Q: What surface of the target does this binder cover?

A: The target is a DUF6898 domain-containing protein from Caenispirillum. The binder, an 81-residue helical minibinder, lies across a largely hydrophobic patch of strands, the adjoining loops and the polar, positively charged side of a helix. All structures and outcomes here are computed predictions, untested by experiment.

Q: Here is the target sequence: MAARQPGDVLFEITYQGNVARCSAIDVATNTEVSIVAPATYSRFTLQQNALRKLNRALEAKGQGGR

And here is the starting binder: GPEPLSLDEALAIGLAALQDPEGRERFKRDLGAWARFKSAVMRLLAERERRGEELSEEQEDRVIEVFTLAYQVVQEAREAQ

Predicted complex (target, then binder):
Amino acid sequence: MAARQPGDVLFEITYQGNVARCSAIDVATNTEVSIVAPATYSRFTLQQNALRKLNRALEAKGQGGR
Amino acid sequence: GPEPLSLDEALAIGLAALQDPEGRERFKRDLGAWARFKSAVMRLLAERERRGEELSEEQEDRVIEVFTLAYQVVQEAREAQ
């Protein structure tokens, strides 16, 4: 498995002072979420949390009729 | 007076204020209040790190939610200038 997540998820991290903003984008649905956390958080932690938020958003879309 | 706030108490207060439209407006009018709150939370996080204490998943979710909502408030305030 390459560095890409299952289902082709893209990540972007930017820093503004002592906070970091991490975006996660699901390519298939063009669904984007963002989180903000202290800049002391590792890249791995930022991406994991952004992915978790993305998965919740995708699940909510899939659960709209259930 | 009250005892020093724990991390959980600080996060709960911040979430309540940022989830309330009146609370969000107060933060927009006084961005220094956000700066002070952010510093307080980061100090509490640094103290836990020095003790080797990890955040629970729930605590981490709350930190992220607070910072994310506060970022939105700052962006809204900038757009209103």
């Amino acid at each position: 498995m390459a560095a890409r997540q299952p289902g082709d998820v893209l990540f972007e991290i930017t820093y503004q002072g002592n906070v970091a903003r991490c975006s996660a984008i699901d390519v298939a649905t063009n669904t984007e979420v963002s989180i903000v956390a202290p800049a002391t958080y590792s890249r791995f932690t930022l991406q994991q949390n952004a992915l978790r938020k993305l998965n919740r958003a995708l699940e909510a879309k899939g659960q709209g009729g259930r | 007076g009250p005892e020093p706030l724990s991390l959980d108490e600080a996060l709960a207060i911040g979430l309540a204020a940022l989830q309330d439209p009146e609370g969000r407006e107060r933060f927009k009018r006084d961005l220094g209040a956000w700066a002070r709150f952010k510093s307080a939370v980061m100090r509490l996080l640094a103290e836990r790190e020095r003790r080797g204490e990890e955040l629970s998943e729930e605590q981490e979710d709350r930190v992220i939610e607070v910072f994310t909502l506060a970022y939105q408030v700052v962006q809204e305030a900038r757009e209103a200038q």

How do they fit together?

A: Mostly through the binder's fourth helix. Its Val63, Ile64, Phe67, Thr68 and Tyr71 cover the strands, Glu60 lies against target Tyr41, and Glu57 and Asp61 form salt bridges with target Arg52. From the third helix, Lys38 reaches target Asn18 and Met42 meets target Pro38.

Q: Each step changes the running best, initially this starting binder. What does Thr68Ser do?

A: It ranks far lower and is dropped. Binder Thr68 rests against target Ile35 and hydrogen-bonds to the backbone of target Val36, whereas the serine variant has no reliably predicted placement. Serine keeps the hydroxyl but lacks the methyl group, which may both fill space and hold that hydroxyl toward the strand.

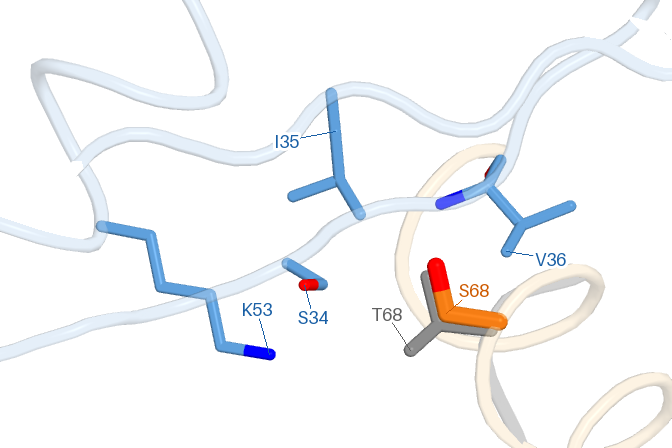
Thr68Ser overlaid on the earlier pose near target Ile35 and Val36, with the old side chain gray, the new one orange and target residues blue. Only one of the repeated predictions is pictured each time, with dashes for its possible hydrogen bonds; the discussion ignores those that don't recur across predictions.

Q: And Leu45Tyr, in the binder's third helix?

A: The calculation strongly disfavors it, so leucine stays. Leu45 only grazes target Pro38, and with tyrosine the docking becomes uncertain. A larger, rigid ring might crowd this edge or disturb the binder's own helix packing.

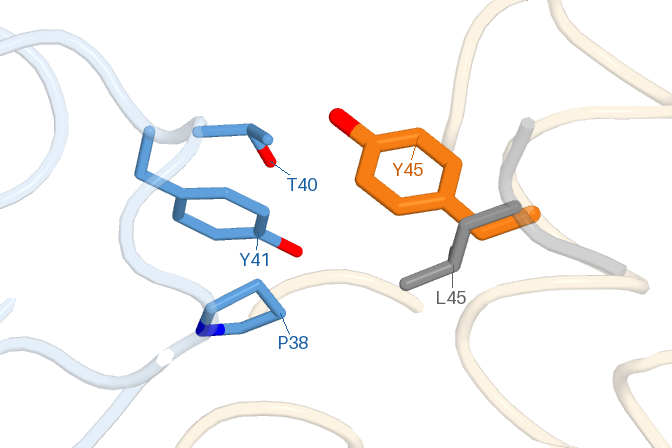
Leu45Tyr overlaid on the earlier pose, beside target Pro38, Thr40 and Tyr41.

Q: How does Glu60His fare in the fourth helix?

A: It ranks higher and becomes the running best. Glutamate simply lies against target Tyr41, while histidine keeps that contact and adds a hydrogen bond to it. A ring with polar nitrogens plausibly suits tyrosine, which offers both an aromatic surface and a hydroxyl.

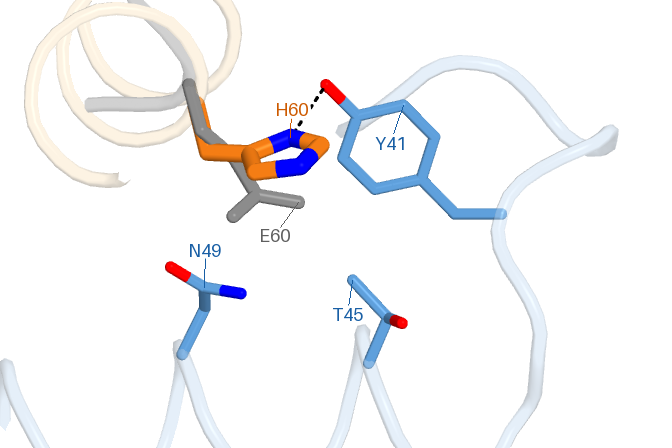
Glu60His with target Tyr41, Thr45 and Asn49.

Q: What about adding Ala40Leu, Ile64Thr and Ala80Glu?

A: The combination is favored, and all three join His60 in the running best. Binder positions 40 and 80 make no lasting target contact before or after. Thr64 still touches target Ile35 and Asn49 but gives up isoleucine's contact with Tyr41, and binder Asp61 gains a salt bridge to target Arg56. A smaller, partly polar residue may suit this boundary between strand and helix, though no change can be credited individually.

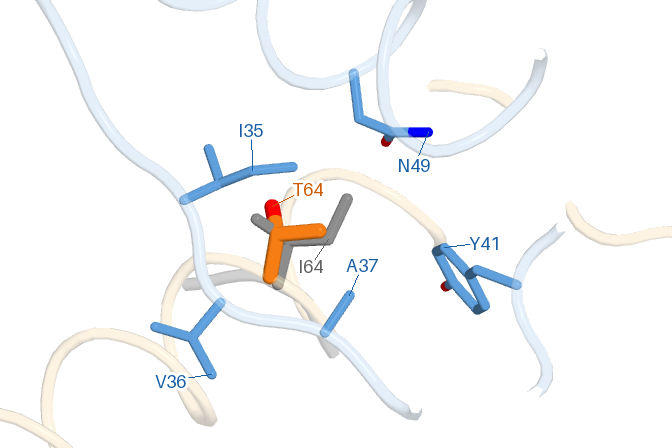
Ile64Thr with target Ile35, Tyr41 and Asn49.

Q: What happens with Arg78Val, near the binder's C-terminus?

A: It ranks far below the running best and is discarded. Arg78 has no persistent contact with the target, yet the variant cannot be placed with confidence. The contacts do not explain this, although valine's poor helix-forming tendency could contribute.

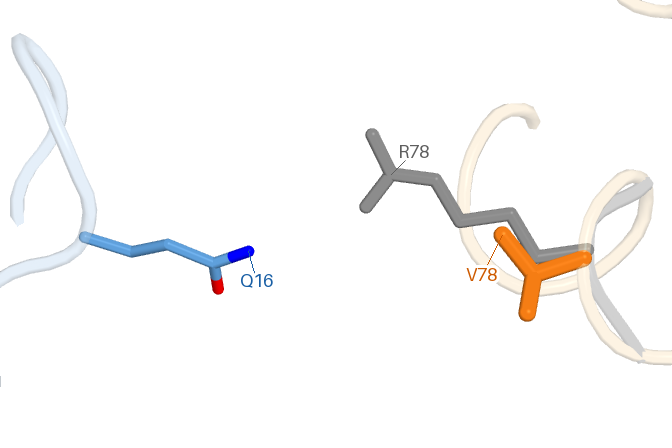
Arg78Val overlaid on the earlier pose, with target Gln16.

Q: How about Glu57Asp, Asp61Gly and Phe67Arg together?

A: They are heavily disfavored and are not kept. In the running best, Glu57 pairs with target Arg52, Asp61 with target Arg52 and Arg56, and Phe67 covers target Val19, Val36, Ala37 and Pro38. The variant has no dependable arrangement. Glycine removes a charge and can loosen a helix, while arginine brings charge to a nonpolar patch, so either could be responsible.

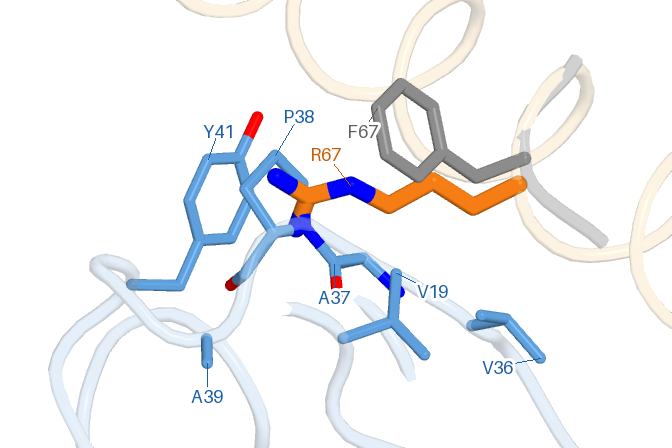
Phe67Arg overlaid on the earlier pose, with target Val19, Val36, Ala37 and Pro38.

Q: And Phe67Met by itself?

A: That ranks much lower, so the binder keeps Phe67. Methionine is hydrophobic too, but no convincing complex emerges. This isolated change suggests that the patch from target Val19 to Pro38 needs more than oiliness, perhaps the broad, rigid face of a ring.

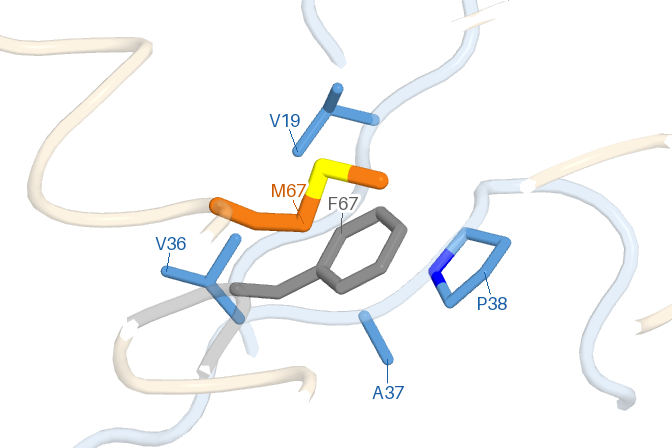
Phe67Met with target Val19, Val36, Ala37 and Pro38.

Q: What comes of Lys38Arg, Glu57Arg and Val63Leu?

A: The calculation puts this set far lower, leaving the running best unchanged. Binder Lys38 hydrogen-bonds to target Asn18, Glu57 pairs with target Arg52, and Val63 sits against target Pro38. The replacements' contacts cannot be trusted because the placement is uncertain. Repulsion between the new Arg57 and target Arg52 is a reasonable suspect, but the other changes also add bulk.

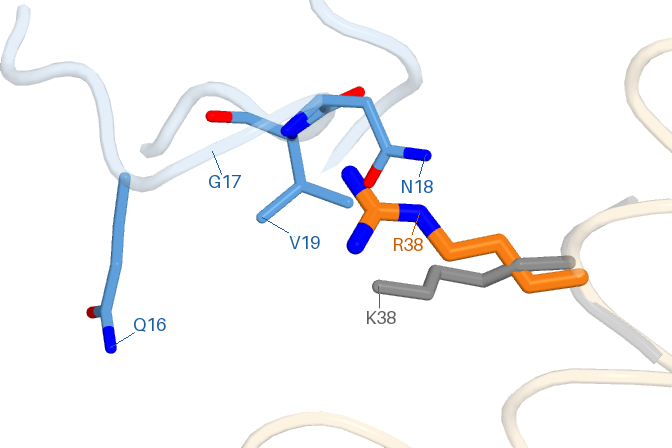
Lys38Arg overlaid on the earlier pose, near target Gln16, Asn18 and Val19.

Q: Suppose the step is Leu55Ile, Glu57Met and Thr68Ile?

A: It is strongly disfavored and set aside, with no clear docking. Leu55, in a binder loop, only brushes target Tyr41. The other changes remove more obvious chemistry: methionine cannot replace Glu57's salt bridge to target Arg52, and isoleucine lacks the hydroxyl that Thr68 offers the backbone of target Val36.

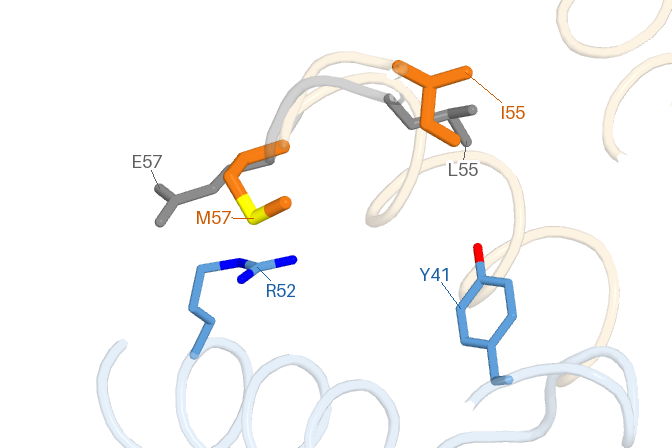
Glu57Met and Leu55Ile overlaid on the earlier pose, with target Tyr41 and Arg52.

Q: Where do Met42Ile, Tyr71Phe and Arg78Tyr land?

A: Far lower in the ranking, so none carries forward. In the running best, Met42 touches target Asn18 and Pro38, while Tyr71 lies on target Val36 and hydrogen-bonds to target Gln16. Phenylalanine cannot make that bond, and isoleucine has less reach than methionine. With the complex unresolved and the noncontacting binder Arg78 also replaced, the cause remains open.

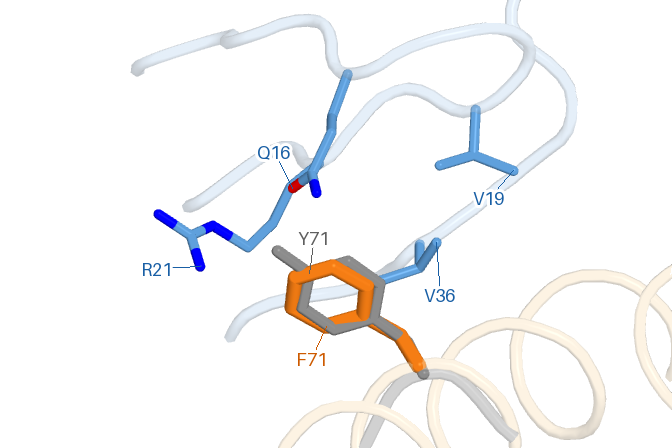
Tyr71Phe overlaid on the earlier pose, with target Gln16, Arg21 and Val36.

Q: What about Lys38Leu, Glu57Asp and Val63Asn?

A: This step is disfavored by a wide margin and dropped. Binder Asp57 preserves glutamate's interactions with target Arg52, including the salt bridge and a backbone hydrogen bond. Leu38, however, loses lysine's hold on target Asn18, and Asn63 trades contact with target Pro38 for a hydrogen bond to target Tyr41. Those losses seem the likelier cause, and an added hydrogen bond need not repay lost nonpolar contact.

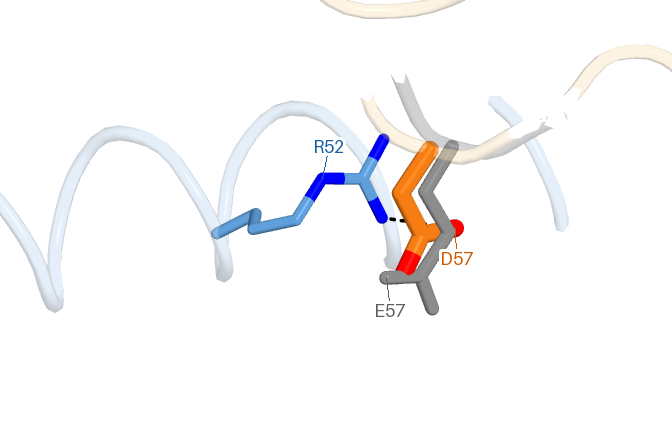
Glu57Asp with target Arg52.

Q: How do Leu55Trp, Asp61Tyr and Val63Ser compare?

A: They rank much lower, and the running best stands. Trp55, like leucine, only skims target Tyr41. Tyr61 spreads over target Asn49, Arg52, Lys53 and Arg56 but forfeits aspartate's salt bridges, and Ser63 leaves target Pro38 to hydrogen-bond with target Tyr41.

Their neighbors shift too. Binder Leu45 settles on target Pro38, Glu58 pairs with target Arg52, and His60 reaches target Thr45. Meanwhile Glu57 stops resting against target Arg52, and His60 loses its hydrogen bond to target Tyr41. The new contacts apparently do not make up for the ones they displace.

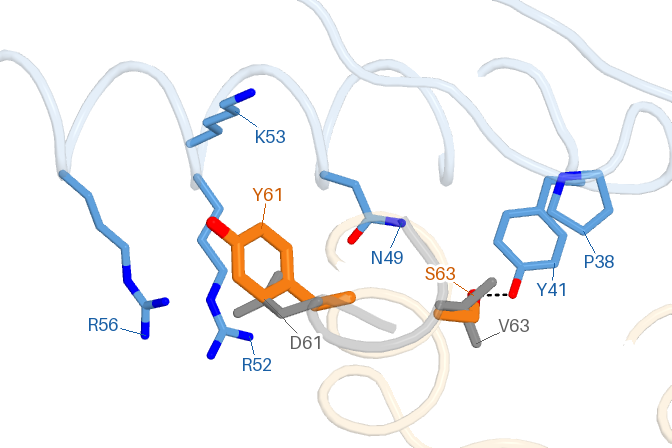
Asp61Tyr and Val63Ser with target Pro38, Tyr41, Arg52 and Arg56.

Q: And His60Asn, Tyr71Glu and Gln72Glu?

A: The calculation sharply disfavors them, and they are left behind. No trustworthy placement is predicted. The binder loses the His60 ring beside target Tyr41 and Asn49, and the Tyr71 side chain that meets target Gln16 and Val36, while Gln72 has no regular contact to lose. A carboxylate at 71 may be a poor neighbor for the target's valine.

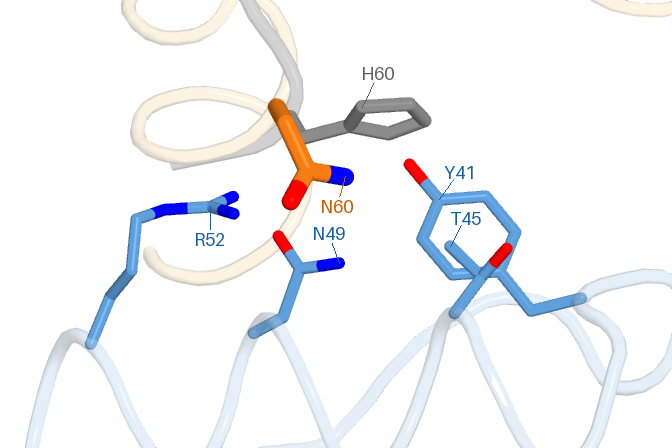
His60Asn overlaid on the earlier pose, with target Tyr41, Thr45 and Asn49.

Q: What is the result of Met42Gln, Glu57Lys and Asp61Asn?

A: A far lower rank, so the original residues remain. The variant's position is uncertain, but the acidic pair facing target Arg52 and Arg56 becomes positive and neutral, which probably spoils the charge match. Glutamine also puts a polar amide where methionine meets target Pro38.

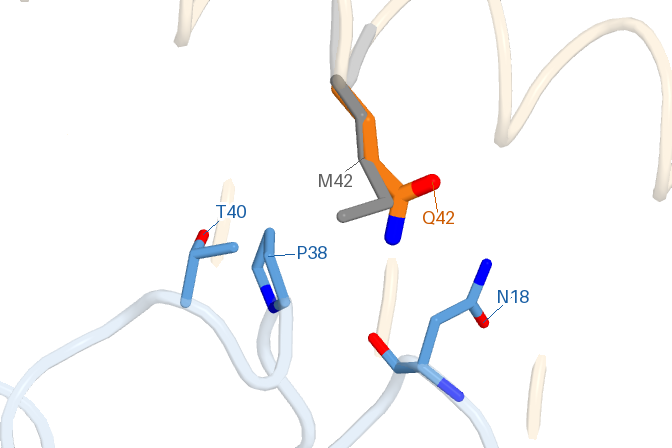
Met42Gln overlaid on the earlier pose, with target Asn18, Pro38 and Thr40.

Q: How does the binder take Leu55Tyr, Phe67Ile and Arg78Lys?

A: The set is strongly disfavored and not adopted, and its docking is doubtful. Binder Leu55 and Arg78 contribute little direct contact, so suspicion falls on losing Phe67 from the hydrophobic strands, consistent with Phe67Met. Still, Arg78Val shows that a position without lasting contacts can matter.

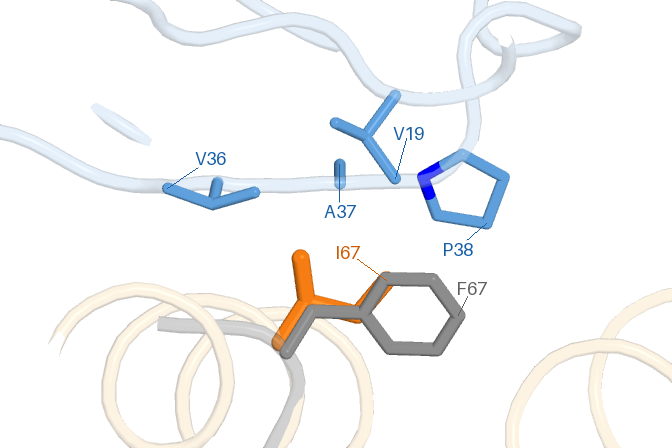
Phe67Ile overlaid on the earlier pose, with target Val19, Val36, Ala37 and Pro38.

Q: What about Lys38Arg, Asp61Ala and Tyr71Ala?

A: Together they rank far lower and are rejected, with no settled fit to inspect. Alanine can supply neither Asp61's salt bridges to the target arginines nor Tyr71's reach to target Gln16 and Val36. Arginine might still hydrogen-bond to target Asn18, but its effect cannot be separated out.

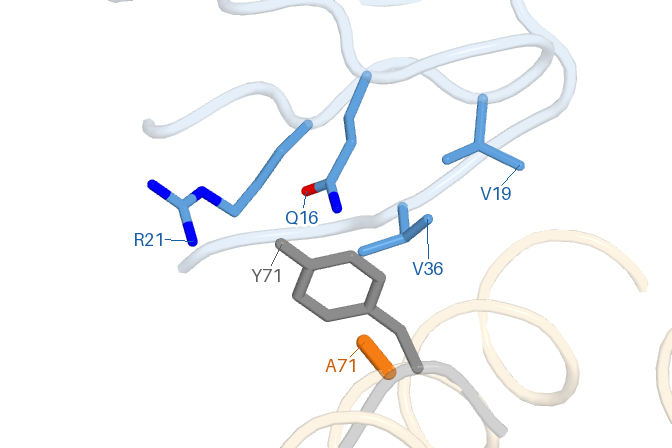
Tyr71Ala overlaid on the earlier pose, with target Gln16, Arg21 and Val36.

Q: And Ser39Ala, His60Asn and Thr64Ile?

A: They are heavily disfavored, so the running best holds. Binder position 39 has no stable target contact either way. Asn60 hydrogen-bonds to target Tyr41 and Asn49 but lacks histidine's close packing against them. Ile64 regains contact with target Tyr41, while binder Glu57 no longer leans on target Arg52. Histidine and threonine, a helical turn apart, may fit this space better as a pair, though the contacts do not clearly explain so large a drop.

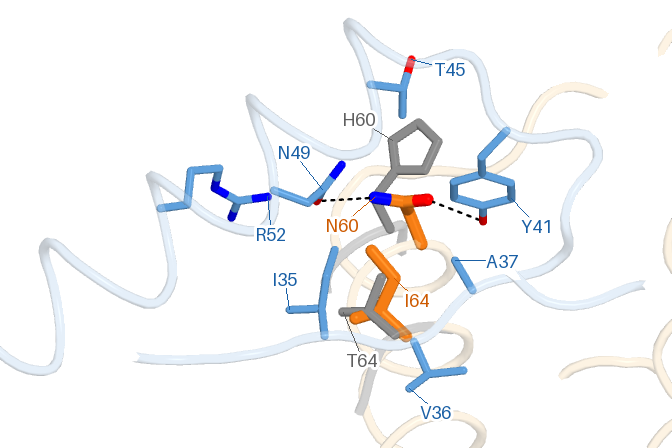
Thr64Ile and His60Asn with target Ile35, Tyr41, Asn49 and Arg52.

Q: What do Glu57Tyr, Val63Ile and Phe67Gln do?

A: They rank much lower and are not retained. The predicted complex is unreliable. Tyrosine removes the charge facing target Arg52, isoleucine adds bulk by target Pro38, and glutamine replaces the ring over the hydrophobic strands with a polar group. Any of these could contribute.

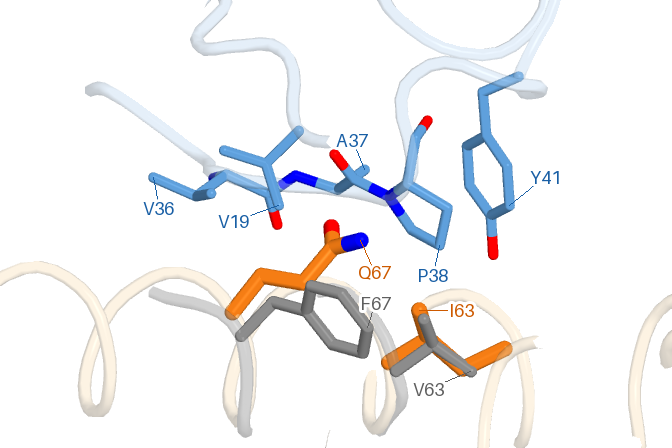
Phe67Gln and Val63Ile overlaid on the earlier pose, with target Val19, Val36, Pro38 and Tyr41.

Q: Which design is best overall?

A: The one carrying Ala40Leu, Glu60His, Ile64Thr and Ala80Glu. It ranks far higher than the start, and its interface is predicted with confidence.

Its sequence is: GPEPLSLDEALAIGLAALQDPEGRERFKRDLGAWARFKSLVMRLLAERERRGEELSEEQHDRVTEVFTLAYQVVQEAREEQ

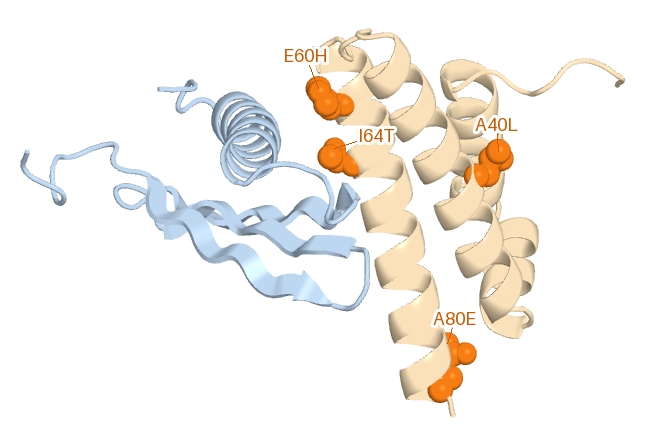
The whole final complex, with the target pale blue, the binder pale orange and side chains that differ from the start as orange spheres.

Q: So what does this target want from a binder?

A: On the strands, the predictions favor phenylalanine at binder position 67, covering target Val19, Val36, Ala37 and Pro38, and threonine at 68, bonding to the backbone of target Val36. Beside target Tyr41, they favor histidine at 60. Single changes support each of these preferences.

The evidence elsewhere comes from combined changes and is less certain. It points to acidic residues at binder positions 57 and 61 facing the target arginines, nonpolar Val63 and Met42 against target Pro38, and a compact Thr64 between target Ile35 and Asn49. Binder Lys38 and Tyr71 supply hydrogen bonds to target Asn18 and Gln16, respectively.

The predictions argue against replacing the ring at 67, removing or reversing the acidic charges, making position 63 polar or putting tyrosine at 45. Even modest changes deserve caution, since losing a methyl group at 68 or placing valine at the noncontacting position 78 is enough to leave the modelled complex in doubt.